Mutations at a Nanobody Interface with an AraC Effector-Binding Domain-Containing Protein

The target is an AraC effector-binding domain-containing protein from Actinomycetes, and the binder is a nanobody.

Target sequence: MGEPQVVERAAQPYAAIGRSVTMAQLGEVLPPLNARVADWLDEHGGRISGPPFWRYRVIDMERELRVDVGFPTETVLDGDDEVSTGELPAGRYVDVVHHGHPDTLVGATADLLAWAEAQGLVFDRHDGPDGDVWESRLEFYLTDPDDEPDLGAWDTELAFKLA

Starting nanobody sequence: EVQLVESGGGLVQTGDSLRLSCAASGSIHPFSAMAWFRQAPGKQRELVARVASSGSADYADFAKVRFTISRDTAKQTVYLQMSSLRPEDTAVYYCAVEGMWRTYWGQGTQVTVSS

Predicted starting complex, target first:
């Protein structure tokens, strides 16, 4: 298991679908939308350049979260009413790869946030009317189930942009 | 790799019921949804119903009253109970597993509803 690091990330083209969901709805509502983005890209000649991701735009753990889910792409494509496109922001990120069952991600996230606070790092976020607004708070789901069926061996990359 | 095998299709009369089943082999993401889609000749493939790993179901408008989706997570199997069938329900019905990386599709099972 890797230790958290501060890394520089380049701007990254992407395609995604956005949804507002509760915490209880994340695992049931969002993964099919990643699959839909992959199908949309195939239909529109887009090329996926990395693993599926979730981008948390606005967080209110007691009410709802606004989450974009999709794939990084090789180039910026034209979106439509269903799929938005753009670039994930360049900049400095707190980055860690979590090794373990996806059920442990909430704990891993809490640990990462505590680590960054102890380091005196400031995230690119602010309080908004609908919750905690993040410029770029990313989860990349690195493990393909076709390659690794053991959930305890799965890897998830957390990448949270700094101010 | 995930493979899907549908069964239960056939020729029935208007007003009849049918139960479709589909079993997945291989490893799927634990939050994958299982779904039924259908495609009539000359038309686009359309969602019929989707069921999450939690058991929560989502239906297309035409299916809400007449169709019920369910799944057995331990067997990686999804079912579609269709009732009050009509000629416009005639289509190839496809099973899908909607994983985070990709959608897996079955080969389809024909449902034909005669008037």
């Amino acid at each position: 298991m890797g230790e958290p690091q501060v890394v520089e990330r380049a701007a990254q083209p992407y395609a995604a679908i956005g949804r507002s969901v509760t915490m209880a709805q994340l695992g049931e509502v969002l993964p099919p939308l990643n699959a839909r983005v992959a199908d949309w890209l195939d239909e529109h000649g887009g090329r996926i350049s990395g693993p599926p991701f979730w981008r948390y735009r606005v967080i209110d753990m007691e009410r709802e979260l606004r989450v974009d889910v999709g794939f990084p792409t090789e180039t910026v494509l034209d979106g439509d009413d269903e799929v938005s496109t753009g670039e994930l922001p360049a900049g400095r990120y707190v980055d860690v790869v979590h090794h373990g069952h996806p059920d442990t991600l909430v704990g891993a996230t809490a640990d990462l946030l505590a680590w960054a606070e102890a380091q005196g790092l400031v995230f690119d976020r602010h309080d908004g009317p609908d919750g905690d607004v993040w410029e770029s708070r990313l989860e990349f789901y690195l493990t393909d189930p076709d390659d690794e069926p053991d959930l305890g061996a799965w890897d998830t990359e957390l990448a949270f942009k700094l101010a | 790799e995930v493979q899907l095998v549908e069964s239960g299709g056939g020729l029935v009369q208007t007003g009849d019921s049918l139960r479709l089943s589909c079993a997945a082999s291989g490893s799927i993401h634990p939050f994958s949804a299982m779904a039924w889609f259908r495609q009539a000749p000359g038309k686009q493939r359309e969602l019929v119903a989707r069921v999450a790993s939690s058991g929560s179901a989502d239906y297309a408008d035409f299916a809400k009253v007449r169709f019920t989706i369910s799944r057995d997570t331990a067997k990686q199997t999804v079912y579609l109970q269709m009732s009050s069938l009509r000629p416009e329900d005639t289509a190839v019905y496809y099973c899908a597993v909607e994983g985070m990386w990709r959608t897996y599709w079955g080969q389809g099972t024909q449902v034909t509803v005669s008037s």

All structures and binding outcomes below were computed by models, not measured at the bench.

1. The first mutant combined H29F and F31G in CDR1 with W101F in CDR3, and its predicted binding was far weaker than that of the starting design. In that design, the binder's His29 lay against target Trp154, and Phe31 against Gly27 and Pro31. Trp101 packed among Pro51, Pro52, Thr143, Asp144 and Pro145, and its side chain hydrogen-bonded to the backbone of Thr143. The mutant could not be placed reliably on the target, so no new contacts can be compared. Phenylalanine is smaller than tryptophan and cannot form that hydrogen bond, which may have contributed, but the three mutations were not separated. The starting design remained the working design.

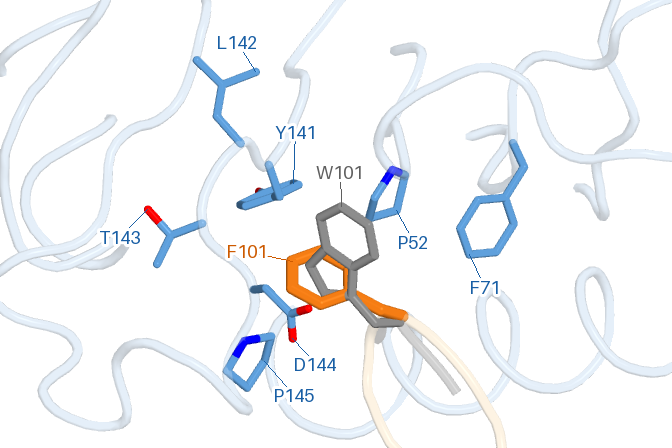
Close-up of W101F, with the old side chain in gray, the new one in orange and target residues Pro52, Phe71, Tyr141, Leu142, Thr143, Asp144 and Pro145 in blue. The close-ups each come from a single predicted structure, whose polar contacts are dashed; the text goes by what most predictions agree on, which may be fewer bonds.

2. The second mutant carried H29M in CDR1 together with M100Y and W101D in CDR3, and it was strongly disfavored by the calculation. Before the change, the binder's Met100 packed on the target's Pro31, Trp54 and Tyr141, next to the broad contact made by Trp101. Again the model offered no dependable position for the mutant. W101D would replace a large aromatic side chain with a small, negatively charged one near target Asp144, so charge repulsion is a plausible part of the loss. The other two mutations may have mattered as well. The working design was not changed.

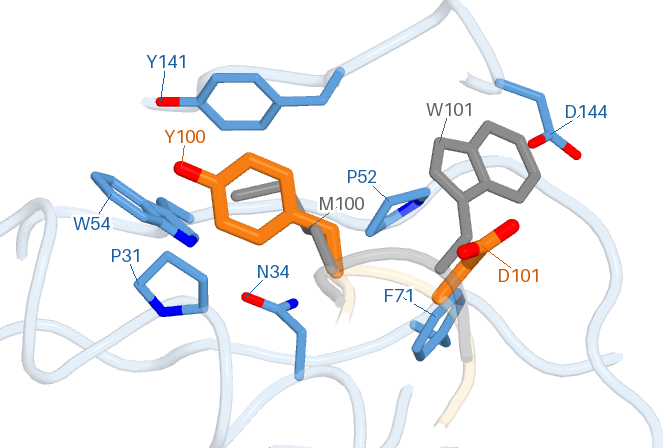
Close-up of M100Y and W101D, laid onto the earlier design's pose, with target residues Pro31, Asn34, Pro52, Trp54, Phe71, Tyr141 and Asp144.

3. E98D, a single mutation in CDR3, came out behind the working design in the prediction, by a plain margin. The binder's Glu98 had packed on target Pro32. Aspartate keeps the negative charge but is shorter, and the modelled complex was no longer reliable. The likely lesson is that charge alone was not enough at this position and that the length of glutamate helped it to reach the target. Glu98 was kept.

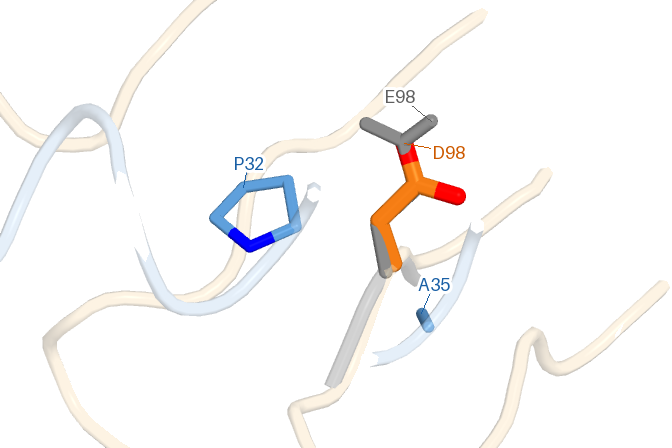
Close-up of E98D, with target residues Pro32 and Ala35.

4. H29F was then tested alone in CDR1, and the modelled interface improved. His29 had touched only Trp154 of the target, whereas Phe29 packed on Pro31, Pro145 and Trp154. Elsewhere, the binder's Ala33 gained packing on Pro32, and contact with Glu28 passed from Ala52 to Ser54. A larger, less polar aromatic ring probably suits this patch of prolines and tryptophan better than histidine does. The same mutation had been part of the first mutant, so its failure there probably owed more to the accompanying changes. H29F was carried forward into a new working design.

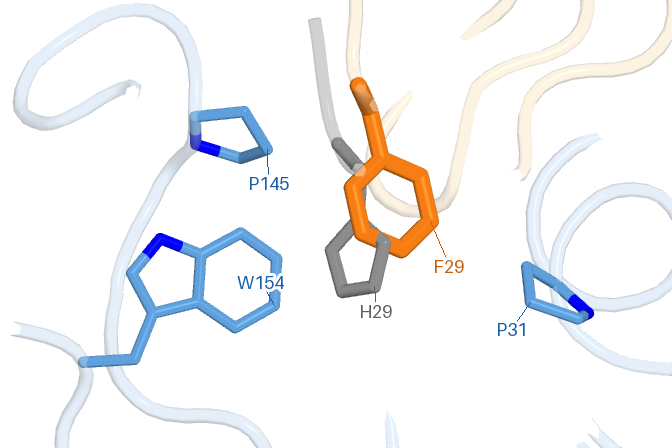
Close-up of H29F, with target residues Pro31, Pro145 and Trp154.

5. The next mutant joined F31V in CDR1 to G99R and R102Y in CDR3, and its predicted binding was much weaker. In the working design, Arg102 formed salt bridges with target Asp144 and Asp146, while Gly99 lay lightly against Pro31, Pro32 and Ala35. No credible arrangement was found for the mutant. Tyrosine has no positive charge with which to replace the arginine, a probable cost, although the bulky, charged Arg99 and the smaller Val31 could also have contributed. None of the three was kept.

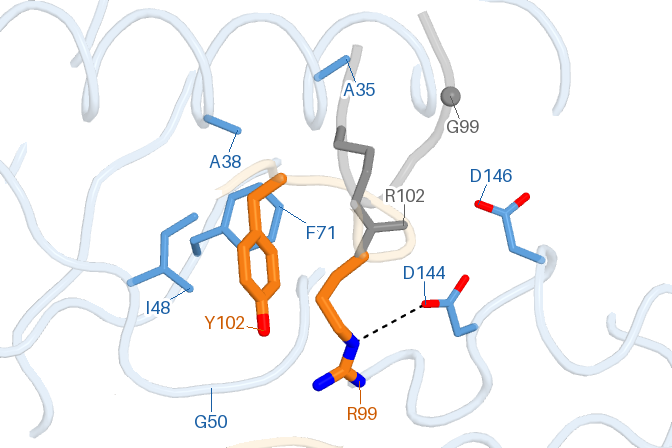
Close-up of R102Y and G99R, with target residues Ala35, Ala38, Ile48, Gly50, Phe71, Asp144 and Asp146.

6. E98F returned to the CDR3 position of the third mutant, and was computed to be highly unfavorable. Glu98 still packed on the target's Pro32 beforehand; with phenylalanine there, the model lost confidence in the whole complex. Phenylalanine is bulkier than glutamate and uncharged. Taken with E98D, the result suggests that this position is sensitive to both the size and the character of its side chain. Glutamate stayed in the working design.

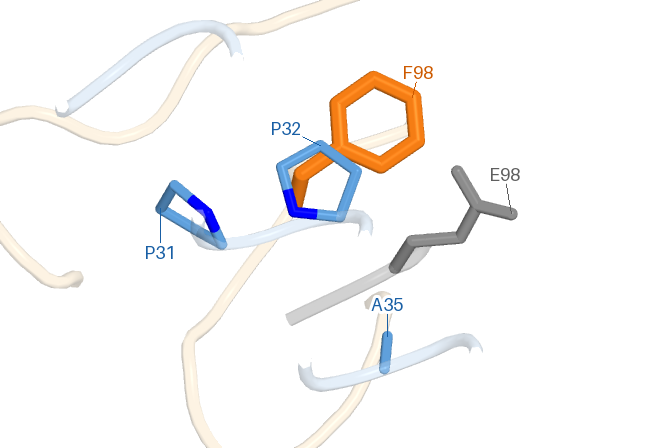
Close-up of E98F, with target residues Pro31, Pro32 and Ala35.

7. F29L in CDR1, S53G in CDR2 and R102A in CDR3 were introduced together, and the mutant fell far behind the working design in the prediction. Phe29 had packed on target residues Pro31, Pro145 and Trp154, Ser53 had only grazed Glu28, and Arg102 had held its salt bridges to Asp144 and Asp146. The resulting model was too uncertain to show which contacts survived. Alanine cannot form a salt bridge, so R102A is a reasonable suspect. Leucine's lack of an aromatic ring may also have counted, but the combination does not settle the matter. The working design stood.

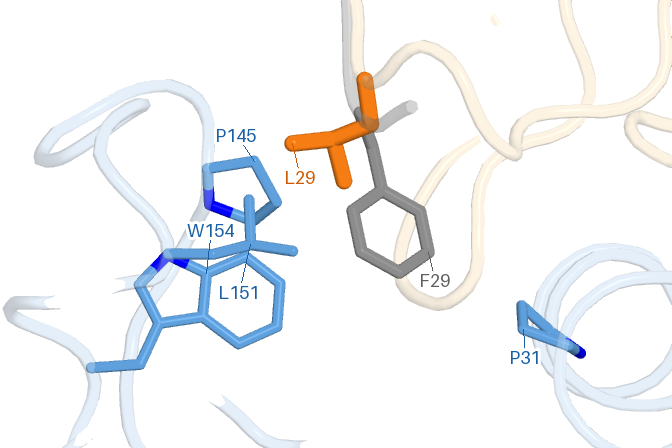
Close-up of F29L, laid onto the earlier design's pose, with target residues Pro31, Pro145, Leu151 and Trp154.

8. Three neighboring CDR3 mutations followed, G99Q, R102I and T103S, and the calculation disfavored them heavily. Besides the Arg102 salt bridges and the light contact of Gly99, the working design had a hydrogen bond from Thr103 to target Asp39. The mutant had no well-defined pose. Isoleucine is uncharged, so R102I would have removed the attraction to Asp144 and Asp146; that is the simplest inference, though G99Q also placed a larger side chain where there had been none. All three were set aside.

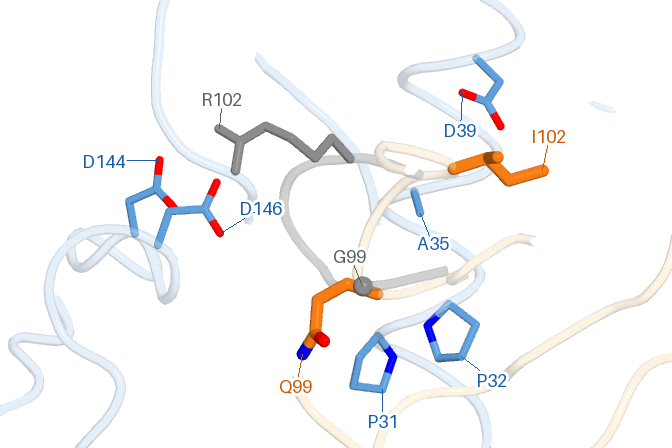
Close-up of G99Q and R102I, laid onto the earlier design's pose, with target residues Pro31, Pro32, Ala35, Asp39, Asp144 and Asp146.

9. S53N, a lone mutation in CDR2, was computed to be favorable. The binder's Ser53 had made only slight contact with target Glu28, and Asn53 did the same. Both side chains are polar and uncharged, and the listed contacts do not explain the gain. Asn53 nevertheless entered the working design.

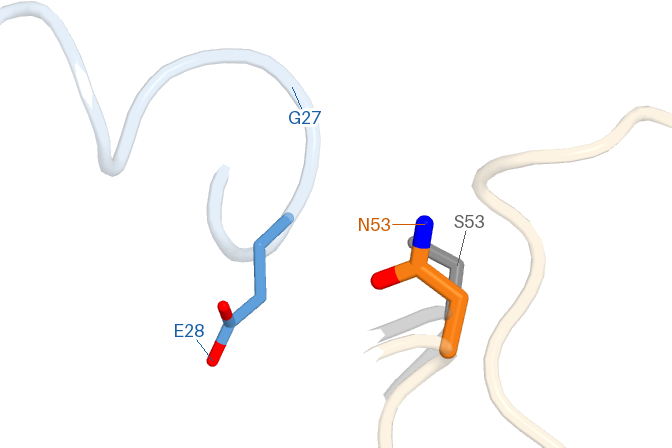
Close-up of S53N, with target residues Gly27 and Glu28.

10. The next mutant combined F31G in CDR1 with M100L and T103S in CDR3, and it came out ahead of the working design. Phe31 had packed on target Gly27; Gly31 only brushed Gly27, Glu28, Pro31 and Pro32. Leu100 kept the contacts of Met100 with Pro31, Asn34, Pro52 and Tyr141 but exchanged Trp54 for Trp154. The backbone hydrogen bond to Ala35 moved from binder residue 100 to Gly99, and Ser103 preserved the hydrogen bond to Asp39. Leucine and methionine are both nonpolar, which fits the largely conserved packing. The gain belongs to the set, since no mutation was tested alone. All three were carried forward.

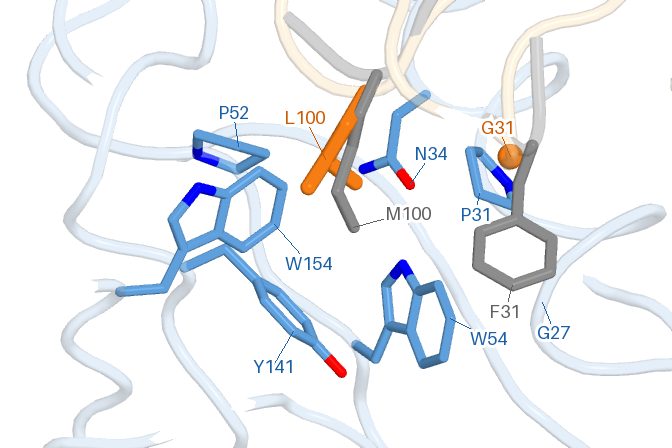
Close-up of M100L and F31G, with target residues Gly27, Pro31, Asn34, Pro52, Trp54, Tyr141 and Trp154.

11. S103R, again in CDR3, made predicted binding far weaker. On paper the change looked attractive: the hydrogen bond from Ser103 to target Asp39 gave way to packing and a salt bridge from Arg103 to the same residue. The binder's Pro30 also gained contact with Leu151, and Tyr104 with Asp146, while Phe29 lost Pro145. That single loss hardly accounts for so large a drop, and the contacts leave it unexplained. Ser103 was retained.

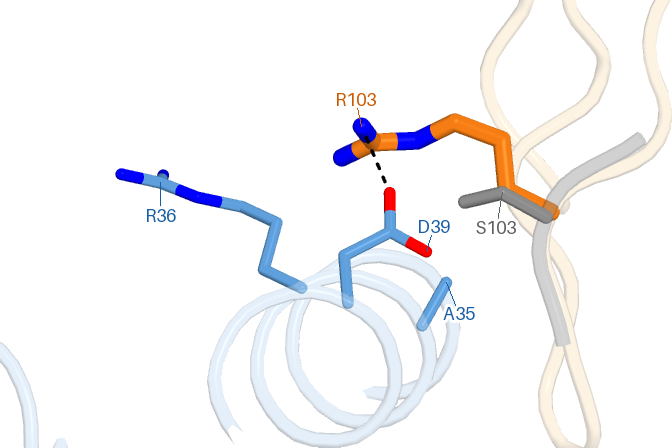
Close-up of S103R, with target residues Ala35, Arg36 and Asp39.

12. S103Y put an aromatic ring at the same position, and the modelled interface deteriorated severely. The hydrogen bond to Asp39 disappeared, and Tyr103 packed on the target's Pro32 and Ala35 instead. The binder shifted on the target: Phe29 gained Gly27 and Trp54 but lost Pro145, Ala33 left Pro32, and the hydrogen bond from Ser54 to Glu28 was broken. Tyrosine was probably too large to fit without disturbing its surroundings. The working design kept its serine.

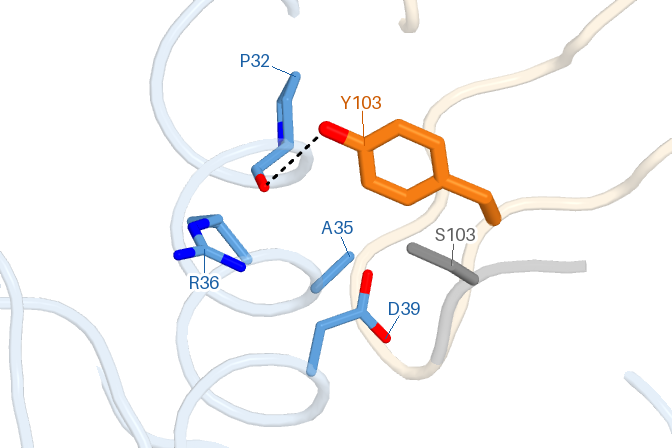
Close-up of S103Y, with target residues Pro32, Ala35, Arg36 and Asp39.

13. G31F in CDR1, S56H in CDR2 and L100Q in CDR3 were combined next, and the mutant was predicted to bind much less strongly. Phe31 packed on target residues Gly27, Pro31 and Leu151, more than Gly31 had managed, and His56 touched Glu28 as lightly as Ser56 had. Gln100 gained a hydrogen bond to Asn34 but lost Trp154, and the backbone hydrogen bond between Gly99 and Ala35 was gone. Polar glutamine may suit this mostly nonpolar surface less well than leucine, although the mutations cannot be judged separately. None was adopted.

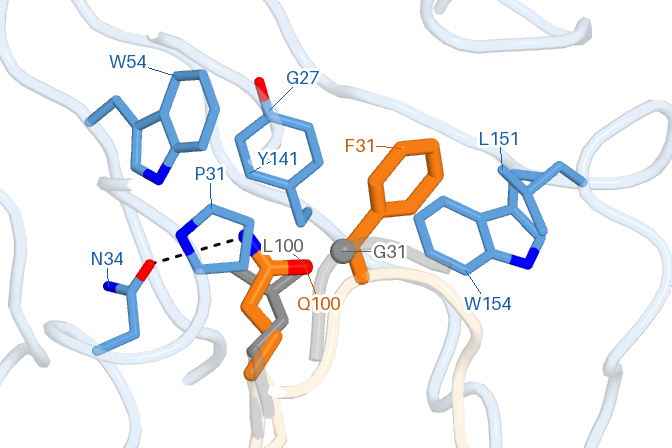
Close-up of L100Q and G31F, with target residues Gly27, Pro31, Asn34, Trp54, Tyr141, Leu151 and Trp154.

14. A33V in CDR1 was joined with L100M and W101F in CDR3, and predicted binding was weaker, though not drastically so. Val33 still packed on target Pro32, and Met100 exchanged Trp154 for Trp54. Phe101 kept Pro52, Thr143, Asp144 and Pro145 but lost Pro51 and the hydrogen bond to the backbone of Thr143. The binder's Arg50 also came close to the target's Arg36, which carries the same charge. The smaller ring at position 101 probably cost some contact, but the share of each mutation is unknown. The working design was unaltered.

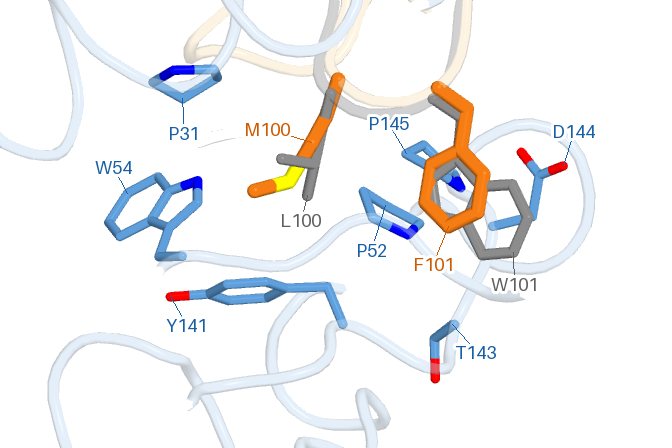
Close-up of W101F and L100M, with target residues Pro31, Pro52, Trp54, Tyr141, Thr143, Asp144 and Pro145.

15. R102P, made alone in CDR3, was strongly disfavored by the calculation. Arg102's salt bridges to Asp144 and Asp146 vanished, and Pro102 packed on Ala38 and Phe71 of the target. New contacts included Pro30 with Leu151, Glu98 with Ala35, and a hydrogen bond from the backbone of Val2 to Asp146. Against these, Leu100 lost Asn34 and Pro52, and Ser103 lost its hydrogen bond to Asp39. An uncharged proline could not replace the arginine's attraction to two acidic residues, the likeliest reason for the drop. Arg102 was kept.

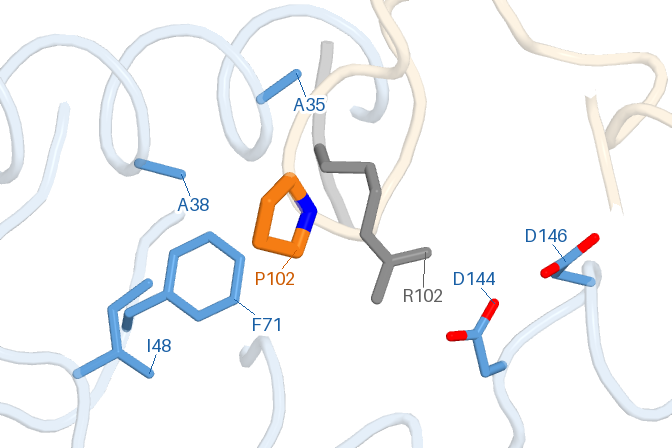
Close-up of R102P, with target residues Ala35, Ala38, Ile48, Phe71, Asp144 and Asp146.

16. P30L and G31F in CDR1 were combined with G99F in CDR3, and the mutant finished far behind in the prediction. Pro30 had made slight contact with target Leu151, Gly31 had brushed the surface around Pro31, and Gly99 had shared a backbone hydrogen bond with Ala35. The model could not settle on a position for the mutant. Two large aromatic rings in place of glycines may have been too bulky, but the mutations were not tested apart. The working design was left as it was.

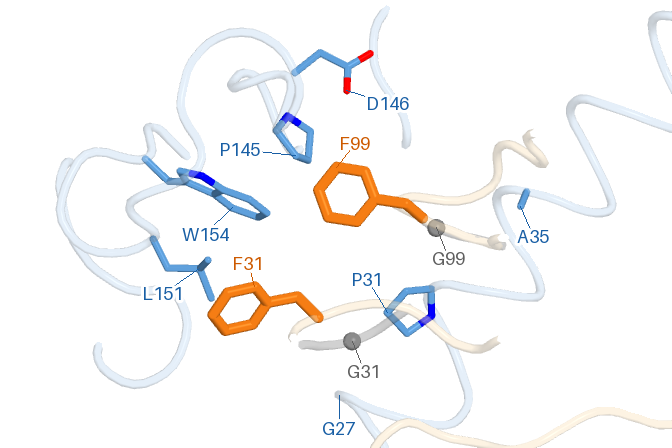
Close-up of G31F and G99F, laid onto the earlier design's pose, with target residues Gly27, Pro31, Ala35, Pro145, Asp146, Leu151 and Trp154.

The best design overall was therefore the one reached with the tenth mutant, carrying H29F, F31G, S53N, M100L and T103S. Its predicted binding was far stronger than that of the starting design.

Final nanobody sequence: EVQLVESGGGLVQTGDSLRLSCAASGSIFPGSAMAWFRQAPGKQRELVARVANSGSADYADFAKVRFTISRDTAKQTVYLQMSSLRPEDTAVYYCAVEGLWRSYWGQGTQVTVSS

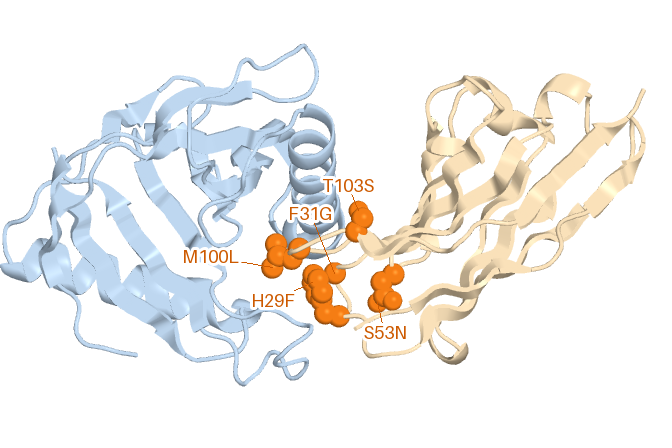
The whole final complex, with the target in pale blue, the binder in pale orange and the side chains that differ from the start shown as orange spheres.

What this target wants from a binder, as far as the predictions go, is nonpolar and aromatic packing framed by well-placed polar and charged contacts. At position 29 they favor phenylalanine over histidine, against Pro31, Pro145 and Trp154. At position 100 they favor a nonpolar side chain such as leucine or methionine; tyrosine and glutamine appeared only in combinations that fared badly. Tryptophan at 101 looks valuable for its wide packing and its hydrogen bond to Thr143, though its replacements were never tested alone.

Arginine at 102 faces Asp144 and Asp146, and every mutant that replaced it was predicted to be far weaker, including the one in which it alone was changed. Position 98 favors glutamate over both aspartate and phenylalanine. Position 103 favors a small hydroxyl side chain near Asp39: threonine and serine both served, while arginine and tyrosine did not, even though arginine formed a salt bridge.

Glycine at 99 is best left alone, since larger residues there appeared only in failing combinations. Glycine at 31 was part of a favorable set, but its own effect is unresolved. Asparagine at 53 was favored for reasons the contacts do not reveal. The predictions thus advise against removing the positive charge at 102, against bulk at 103, and against assuming that an added contact means stronger binding.